The target is the protein with UniProt accession Q9YBD5: MEGEGLLVRKIRSGVVIDHIPPGRAFTMLKALGLLPPRGYRWRIAVVINAESSKLGRKDILKIEGYKPRQRDLEVLGIIAPGATFNVIEDYKVVEKVKLKLPEESQGVLRCPNPTCITRKEREKAVSKMVLVSQDPPAYRCVYCGTTVMGDEIHDLISP

The starting binder is a 119-residue nanobody (VHH): EVQLVESGGGVVQPGGSLRLSCAASGFTFSEYAMSWVRQAPGKGPEWVSSIYSSGGRTWYADSVKGRFTISRDNSKNTLYLQMNSLRPEDTALYYCAKDFYSWEHFDYSSQGTLVTVSS

The site on the target combines helix residues F26, T27, K30, P37, R119, D151, E152, D155 and L156, strand residues T147 and V148, and loop residues L35, P36, R110, C111, P112 and P114. Numbering runs sequentially along each chain, with no antibody scheme. All structures and binding effects here are computed rather than measured, so they may be mistaken.

Each variant is built on and compared with the best design so far, the parent sequence. The first parent is the starting nanobody, which has no reliable placement on the target.

## Variant 1: S54Y/H105A

The predicted outcome of S54Y/H105A is no real change in binding. Adding one ring and removing another leaves the binder without a dependable pose, so there are no contacts to interpret and the parent stays.

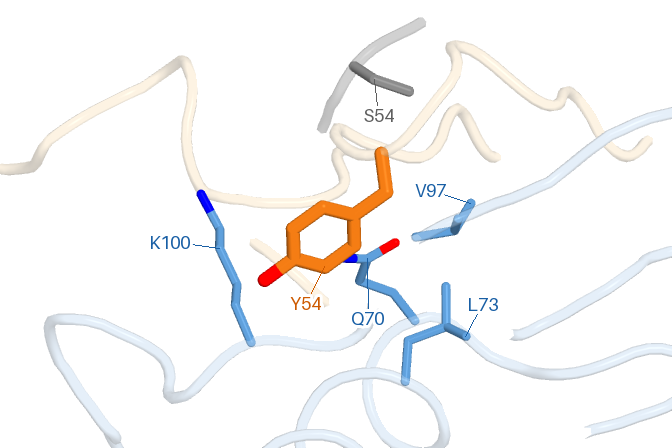
Binder S54Y near target Q70, L73, V97 and K100, with the old binder overlaid on the new pose, the old side chain gray, the new one orange and target residues blue. Only one of the repeated predictions is pictured each time, with dashes for its possible hydrogen bonds; a bond that most other predictions lack is treated as absent in the text.

## Variant 2: S54Y/W59F

S54Y/W59F is expected to leave affinity as poor as before. Binder position 59 becomes smaller but stays aromatic, and the placement remains uncertain. Neither mutation is kept.

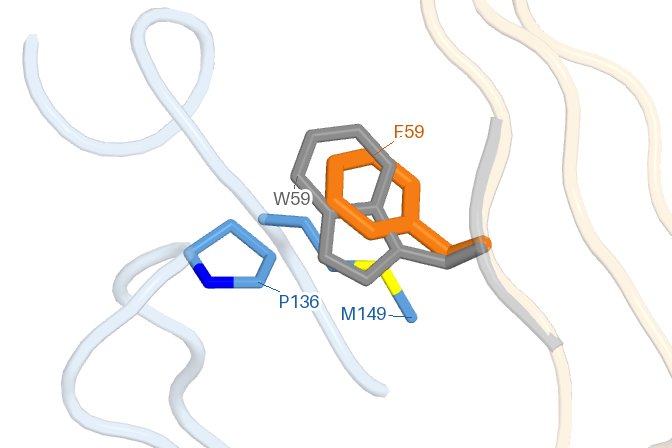
Binder W59F near target P136 and M149, with the old binder overlaid on the new pose.

## Variant 3: S53R

With S53R, predicted affinity matches that of the weak parent. Arginine could in principle pair with an acidic target residue, but no trustworthy pose emerges, and S53 stays.

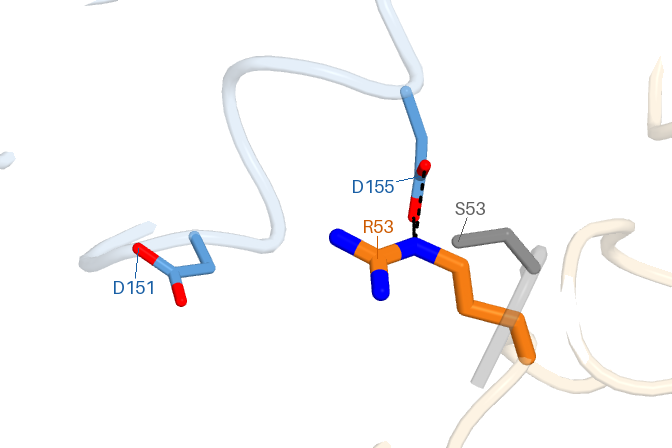
Binder S53R with target D151 and D155.

## Variant 4: W59L/H105K

Looking at W59L/H105K, the computed verdict is favorable. The binder now has a credible pose, in which L59 grazes target P112 and K105 makes no lasting contact. Leucine may fit this proline-containing loop better than a bulky ring does, but the two mutations are not tested separately. Both go into the parent sequence.

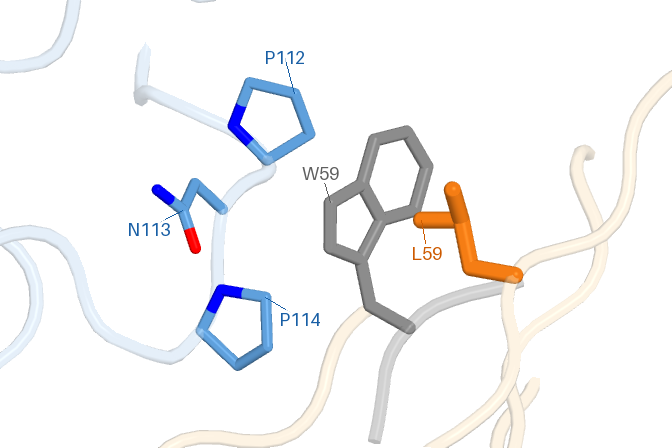
Binder W59L with target P112, N113 and P114.

## Variant 5: T28I

The T28I variant is predicted to engage the target more strongly than its parent. Both side chains rest against target L35, but isoleucine replaces the hydroxyl with more hydrocarbon, which probably makes a better partner for leucine. I28 carries forward.

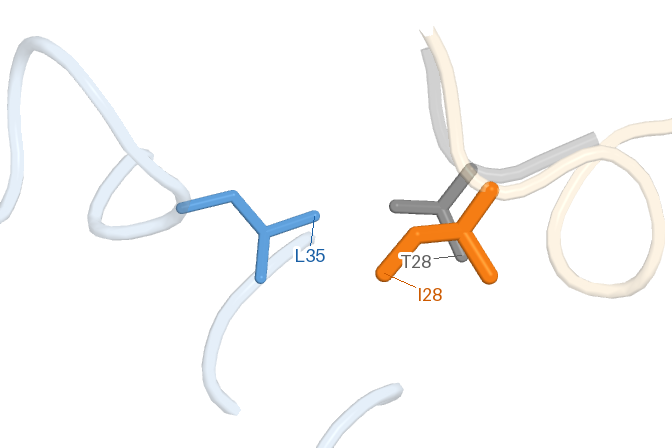
Binder T28I with target L35.

## Variant 6: I28T/E31D

The predicted outcome of I28T/E31D is a large loss of binding. In the parent, I28 meets target L35, while E31 lies against target F26 and T27, hydrogen bonds to T27 and has a backbone hydrogen bond with K30. The variant can no longer be placed reliably.

Variant 4 holds a pose with T28 and differs from this one only at position 31, which points to E31D. Aspartate keeps the charge but is one methylene shorter, perhaps too short to reach target T27. The parent stays.

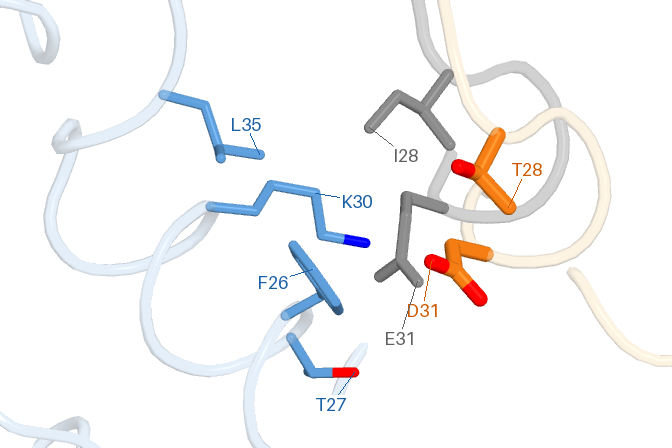
Binder E31D and I28T with target F26, T27, K30 and L35.

## Variant 7: S102A

S102A is expected to leave affinity about where it is. Neither serine nor alanine keeps contact with the target, so the hydroxyl seems to contribute little. The parent retains S102.

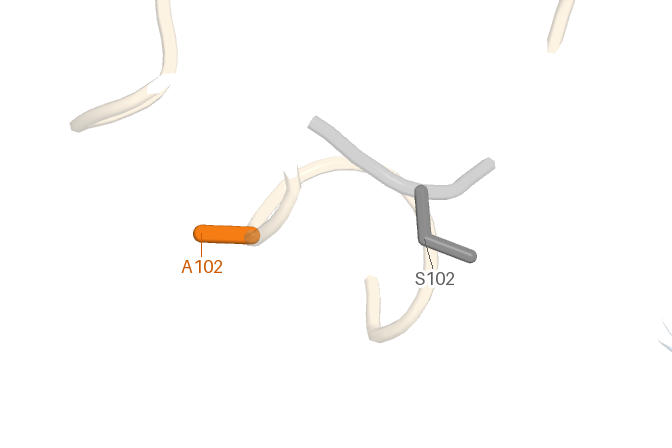
Binder S102A, with the old binder overlaid on the new pose and no target residue near enough to draw.

## Variant 8: Y52N/K105Y

With Y52N/K105Y, predicted affinity falls far below the parent's. Binder Y52 normally lies against target E152 and D155, whereas K105 has no regular partner, and the variant has no convincing pose. Losing the broad tyrosine ring is a plausible cause, though the new ring at 105 could also interfere. Both mutations are dropped.

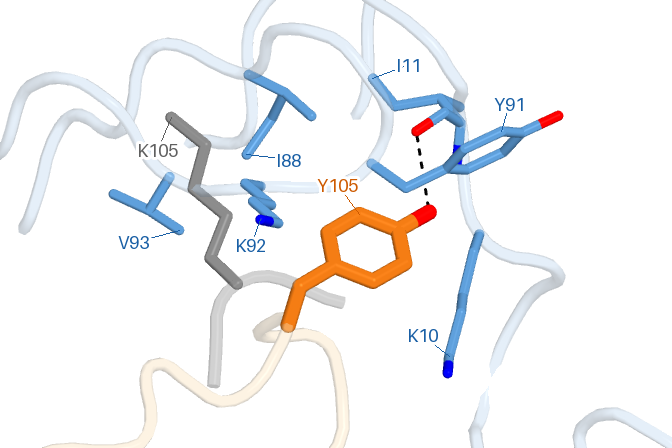
Binder K105Y near target K10, I11, I88 and Y91, with the old binder overlaid on the new pose.

## Variant 9: I28W/D107S/Y108R

For I28W/D107S/Y108R, the modelled verdict is favorable. Where I28 touches only target L35, W28 covers F26 too, suggesting that this hydrophobic patch rewards a larger nonpolar surface. Binder positions 107 and 108 make no consistent contact before or after, but their mutations make the binder more positive, so tryptophan cannot take sole credit. All three carry forward.

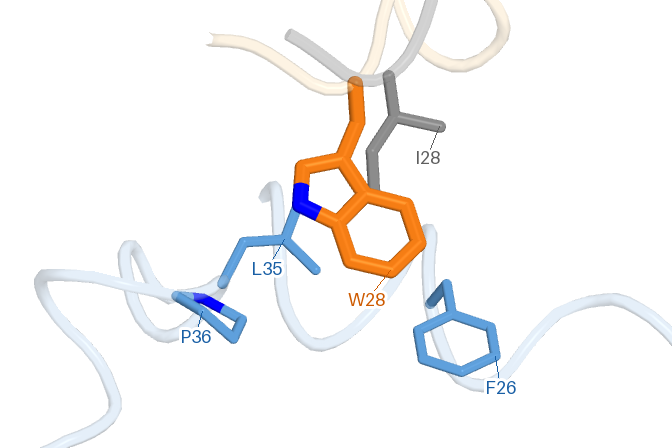
Binder I28W with target F26, L35 and P36.

## Variant 10: E31Q/A33N/Y101M/E104W

The E31Q/A33N/Y101M/E104W variant is predicted to bind far less strongly than its parent. All four original residues sit in the interface. E31 bonds to target T27 and K30, and A33 fits against target D155. Y101 lies along target R110 and R119 and hydrogen bonds to the R110 backbone, while E104 forms salt bridges with both arginines.

Tryptophan cannot replace those charge pairs, and methionine lacks tyrosine's ring and hydroxyl. No reliable pose survives, though the damage cannot be assigned to any one mutation. None is kept.

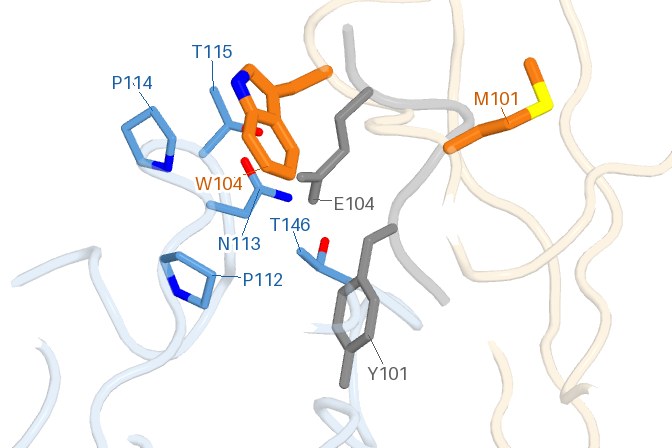
Binder E104W and Y101M near target P112, N113, P114, T115 and T146, with the old binder overlaid on the new pose.

## Variant 11: W28E/E31D/Y52M/K105N

The computed outcome of W28E/E31D/Y52M/K105N is a large loss of binding, and the placement becomes uncertain. A charge replaces the ring covering target F26 and L35, binder residue 31 is shortened again, and the tyrosine against target V148, E152 and D155 is removed. Any of these could hurt. Binder K105 only brushes target E121, making it a less obvious suspect. The parent stays.

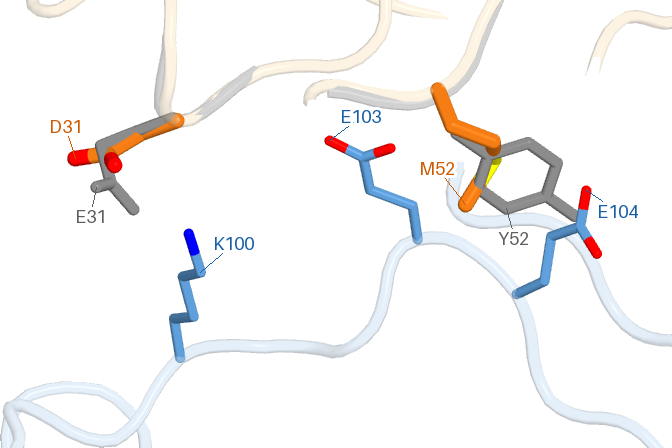
Binder Y52M and E31D near target K100, E103 and E104, with the old binder overlaid on the new pose.

## Variant 12: S102N/F106H/S107D

S102N/F106H/S107D is expected to lower affinity slightly. N102 just reaches target R119, while positions 106 and 107 still have no stable partner.

Most changes are indirect. Binder D99 gains a salt bridge to target R110, and Y101 and W103 gain a backbone hydrogen bond and packing, respectively, with target R119. Meanwhile binder E31, Y52 and F100 lose packing against target T27, V148 and P112, in that order. The trade apparently costs a little more than it returns, and the variant is set aside.

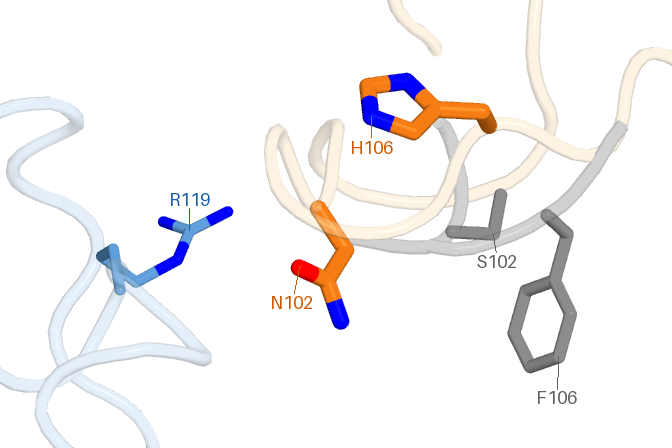
Binder S102N and F106H with target R119, the old binder overlaid on the new pose.

## Variant 13: F27Y/G55S/L59M/F106H/S107D

With F27Y/G55S/L59M/F106H/S107D, predicted affinity rises above the parent's. Unlike glycine, S55 touches and hydrogen bonds to target E152. M59 sits against target P112, as L59 does in the parent, and positions 27, 106 and 107 make no persistent contact. Elsewhere, binder A33 gains a backbone hydrogen bond to target D155, while E31 and R57 lose packing against target T27 and E152, respectively.

The new hydrogen bonds or methionine's flexibility might explain the gain, but nothing is isolated here. All five mutations enter the parent sequence.

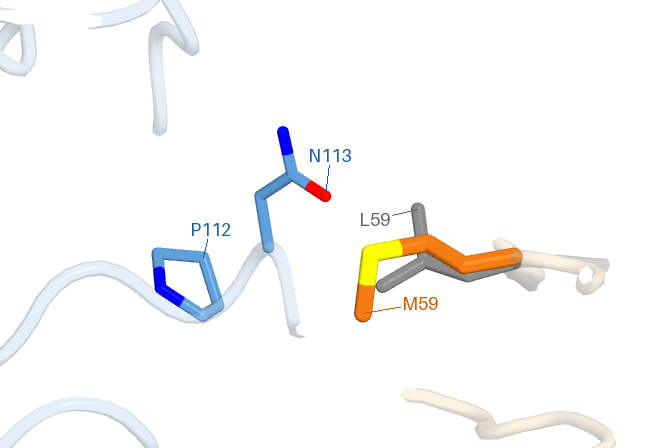
Binder L59M with target P112 and N113.

## Variant 14: Y27F/S55G/R108L

Looking at Y27F/S55G/R108L, the predicted verdict is neutral. G55 gives up the contacts with target E152, and binder A33 loses its backbone bond to target D155, while positions 27 and 108 remain without partners. Those two hydrogen bonds therefore look dispensable, which cautions against crediting them for the previous gain. The parent is unchanged.

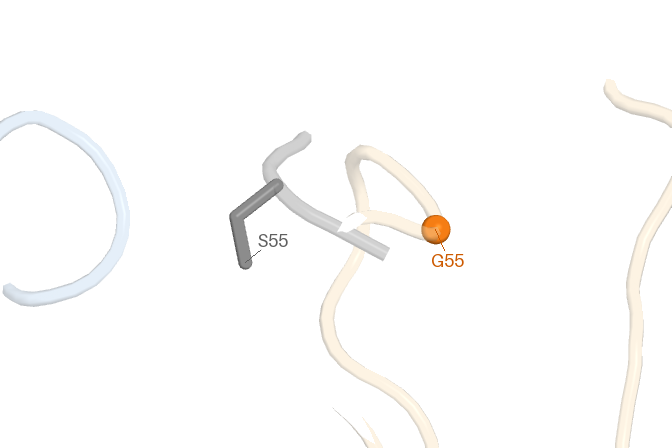
Binder S55G, with the old binder overlaid on the new pose and no target residue near enough to draw.

## Variant 15: Y27F/S54T

The Y27F/S54T variant is modelled to engage the target about as strongly as its parent. S54 skims target D151, E152 and D155, whereas T54 skims only D155, and position 27 stays uninvolved. The binder's A33 backbone bond again disappears at no clear cost. Neither mutation is adopted.

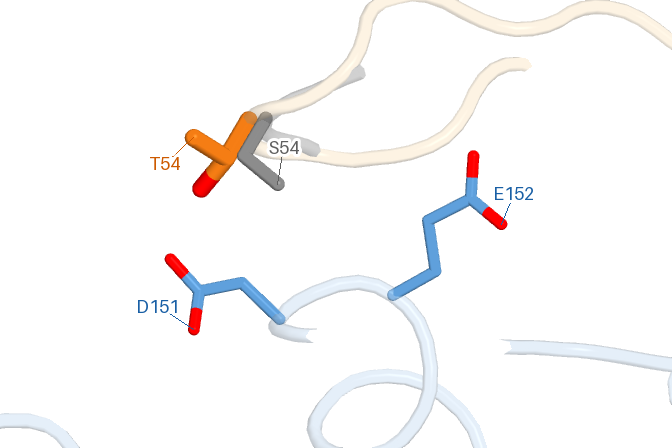
Binder S54T with target D151 and E152.

## Variant 16: Y27F/K98R/R108K

The predicted outcome of Y27F/K98R/R108K is a loss of binding. None of these positions holds a target contact before or after, yet the interface shifts. Binder M59 moves from target P112 to P114, and R57 loses its hydrogen bond to the target T147 backbone while gaining packing against E152. Binder E31 picks up target L35, and A33 loses its backbone bond to target D155.

Since Y27F and a different mutation at 108 are tolerated in variant 14, K98R is the likeliest cause, perhaps by repositioning the binding loops. The parent stays.

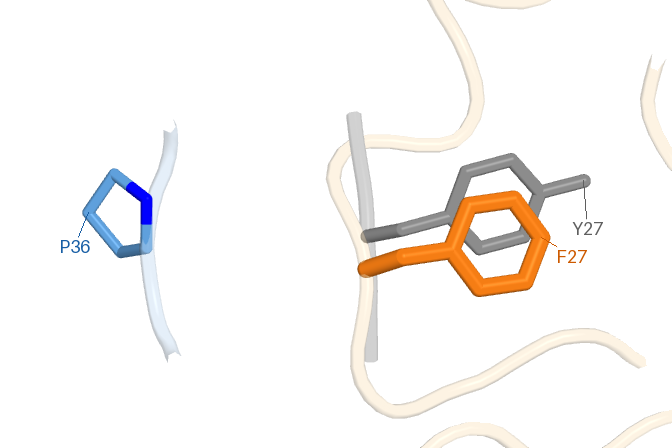
Binder Y27F with target P36.

## Variant 17: Y27F/S54N

Y27F/S54N is expected to leave affinity essentially intact. N54 turns a glancing contact into packing and a hydrogen bond with target D151, and position 27 still has no partner. Binder E1 gains a salt bridge to target R38, and E31 gains packing against target T27 and K30. These added contacts do not explain the flat result. The parent is retained.

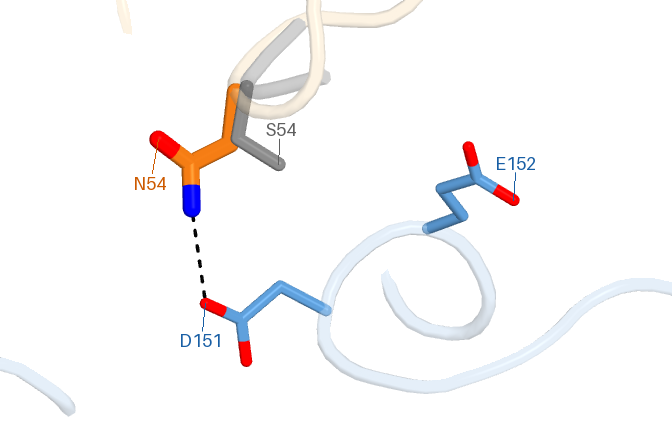
Binder S54N with target D151 and E152.

## What this target wants

The best design overall is variant 13, with a confidently modelled interface and far better predicted binding than the start. Its net mutations are F27Y/T28W/G55S/W59M/H105K/F106H/Y108R.

Its sequence is: EVQLVESGGGVVQPGGSLRLSCAASGYWFSEYAMSWVRQAPGKGPEWVSSIYSSSGRTMYADSVKGRFTISRDNSKNTLYLQMNSLRPEDTALYYCAKDFYSWEKHDRSSQGTLVTVSS

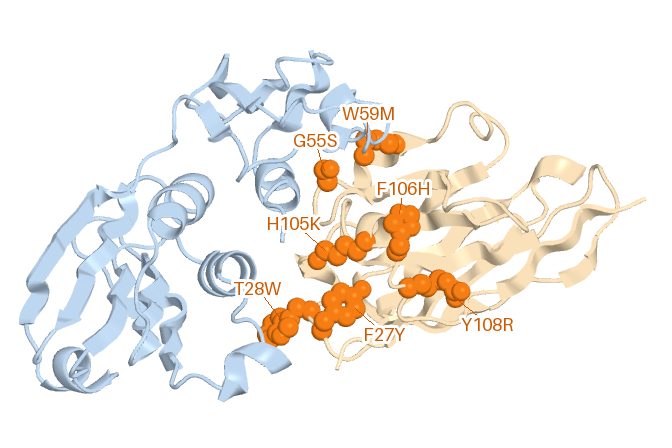
The whole final complex, with the target pale blue, the binder pale orange and side chains that differ from the start as orange spheres.

The predictions favor a large hydrophobic side chain at binder position 28, where tryptophan covers target F26, L35 and P36. Nearby they favor a full-length glutamate at 31, bonding to target T27 and K30, with Y32 also resting on K30. At 59, the better designs put leucine or methionine against target P112, while binder W47 meets target P114.

The target's acidic helix is met by a ring and hydrogen bond donors. Binder Y52 spans target V148, E152 and D155, binder A33 and S53 bond to D155, and binder R57 pairs with E152 and bonds to the T147 backbone. Binder F100 and Y101 add aromatic packing around target L156, with F100 also on P112 and Y101 on R110 and R119. Binder E104 supplies the negative charge for those two arginines. Most of these roles rest on modelled contacts or combined mutations rather than single tests.

Binder positions 27, 54, 55 and 102 tolerate some conservative changes, and extra hydrogen bonds from 54 or 55 bring no clear predicted benefit. The predictions argue against shortening E31, and against combinations that put a charge at 28, remove the rings at 52 or 101, or remove the acid at 104. Even K98R deserves caution, although that position makes no lasting contact with the target.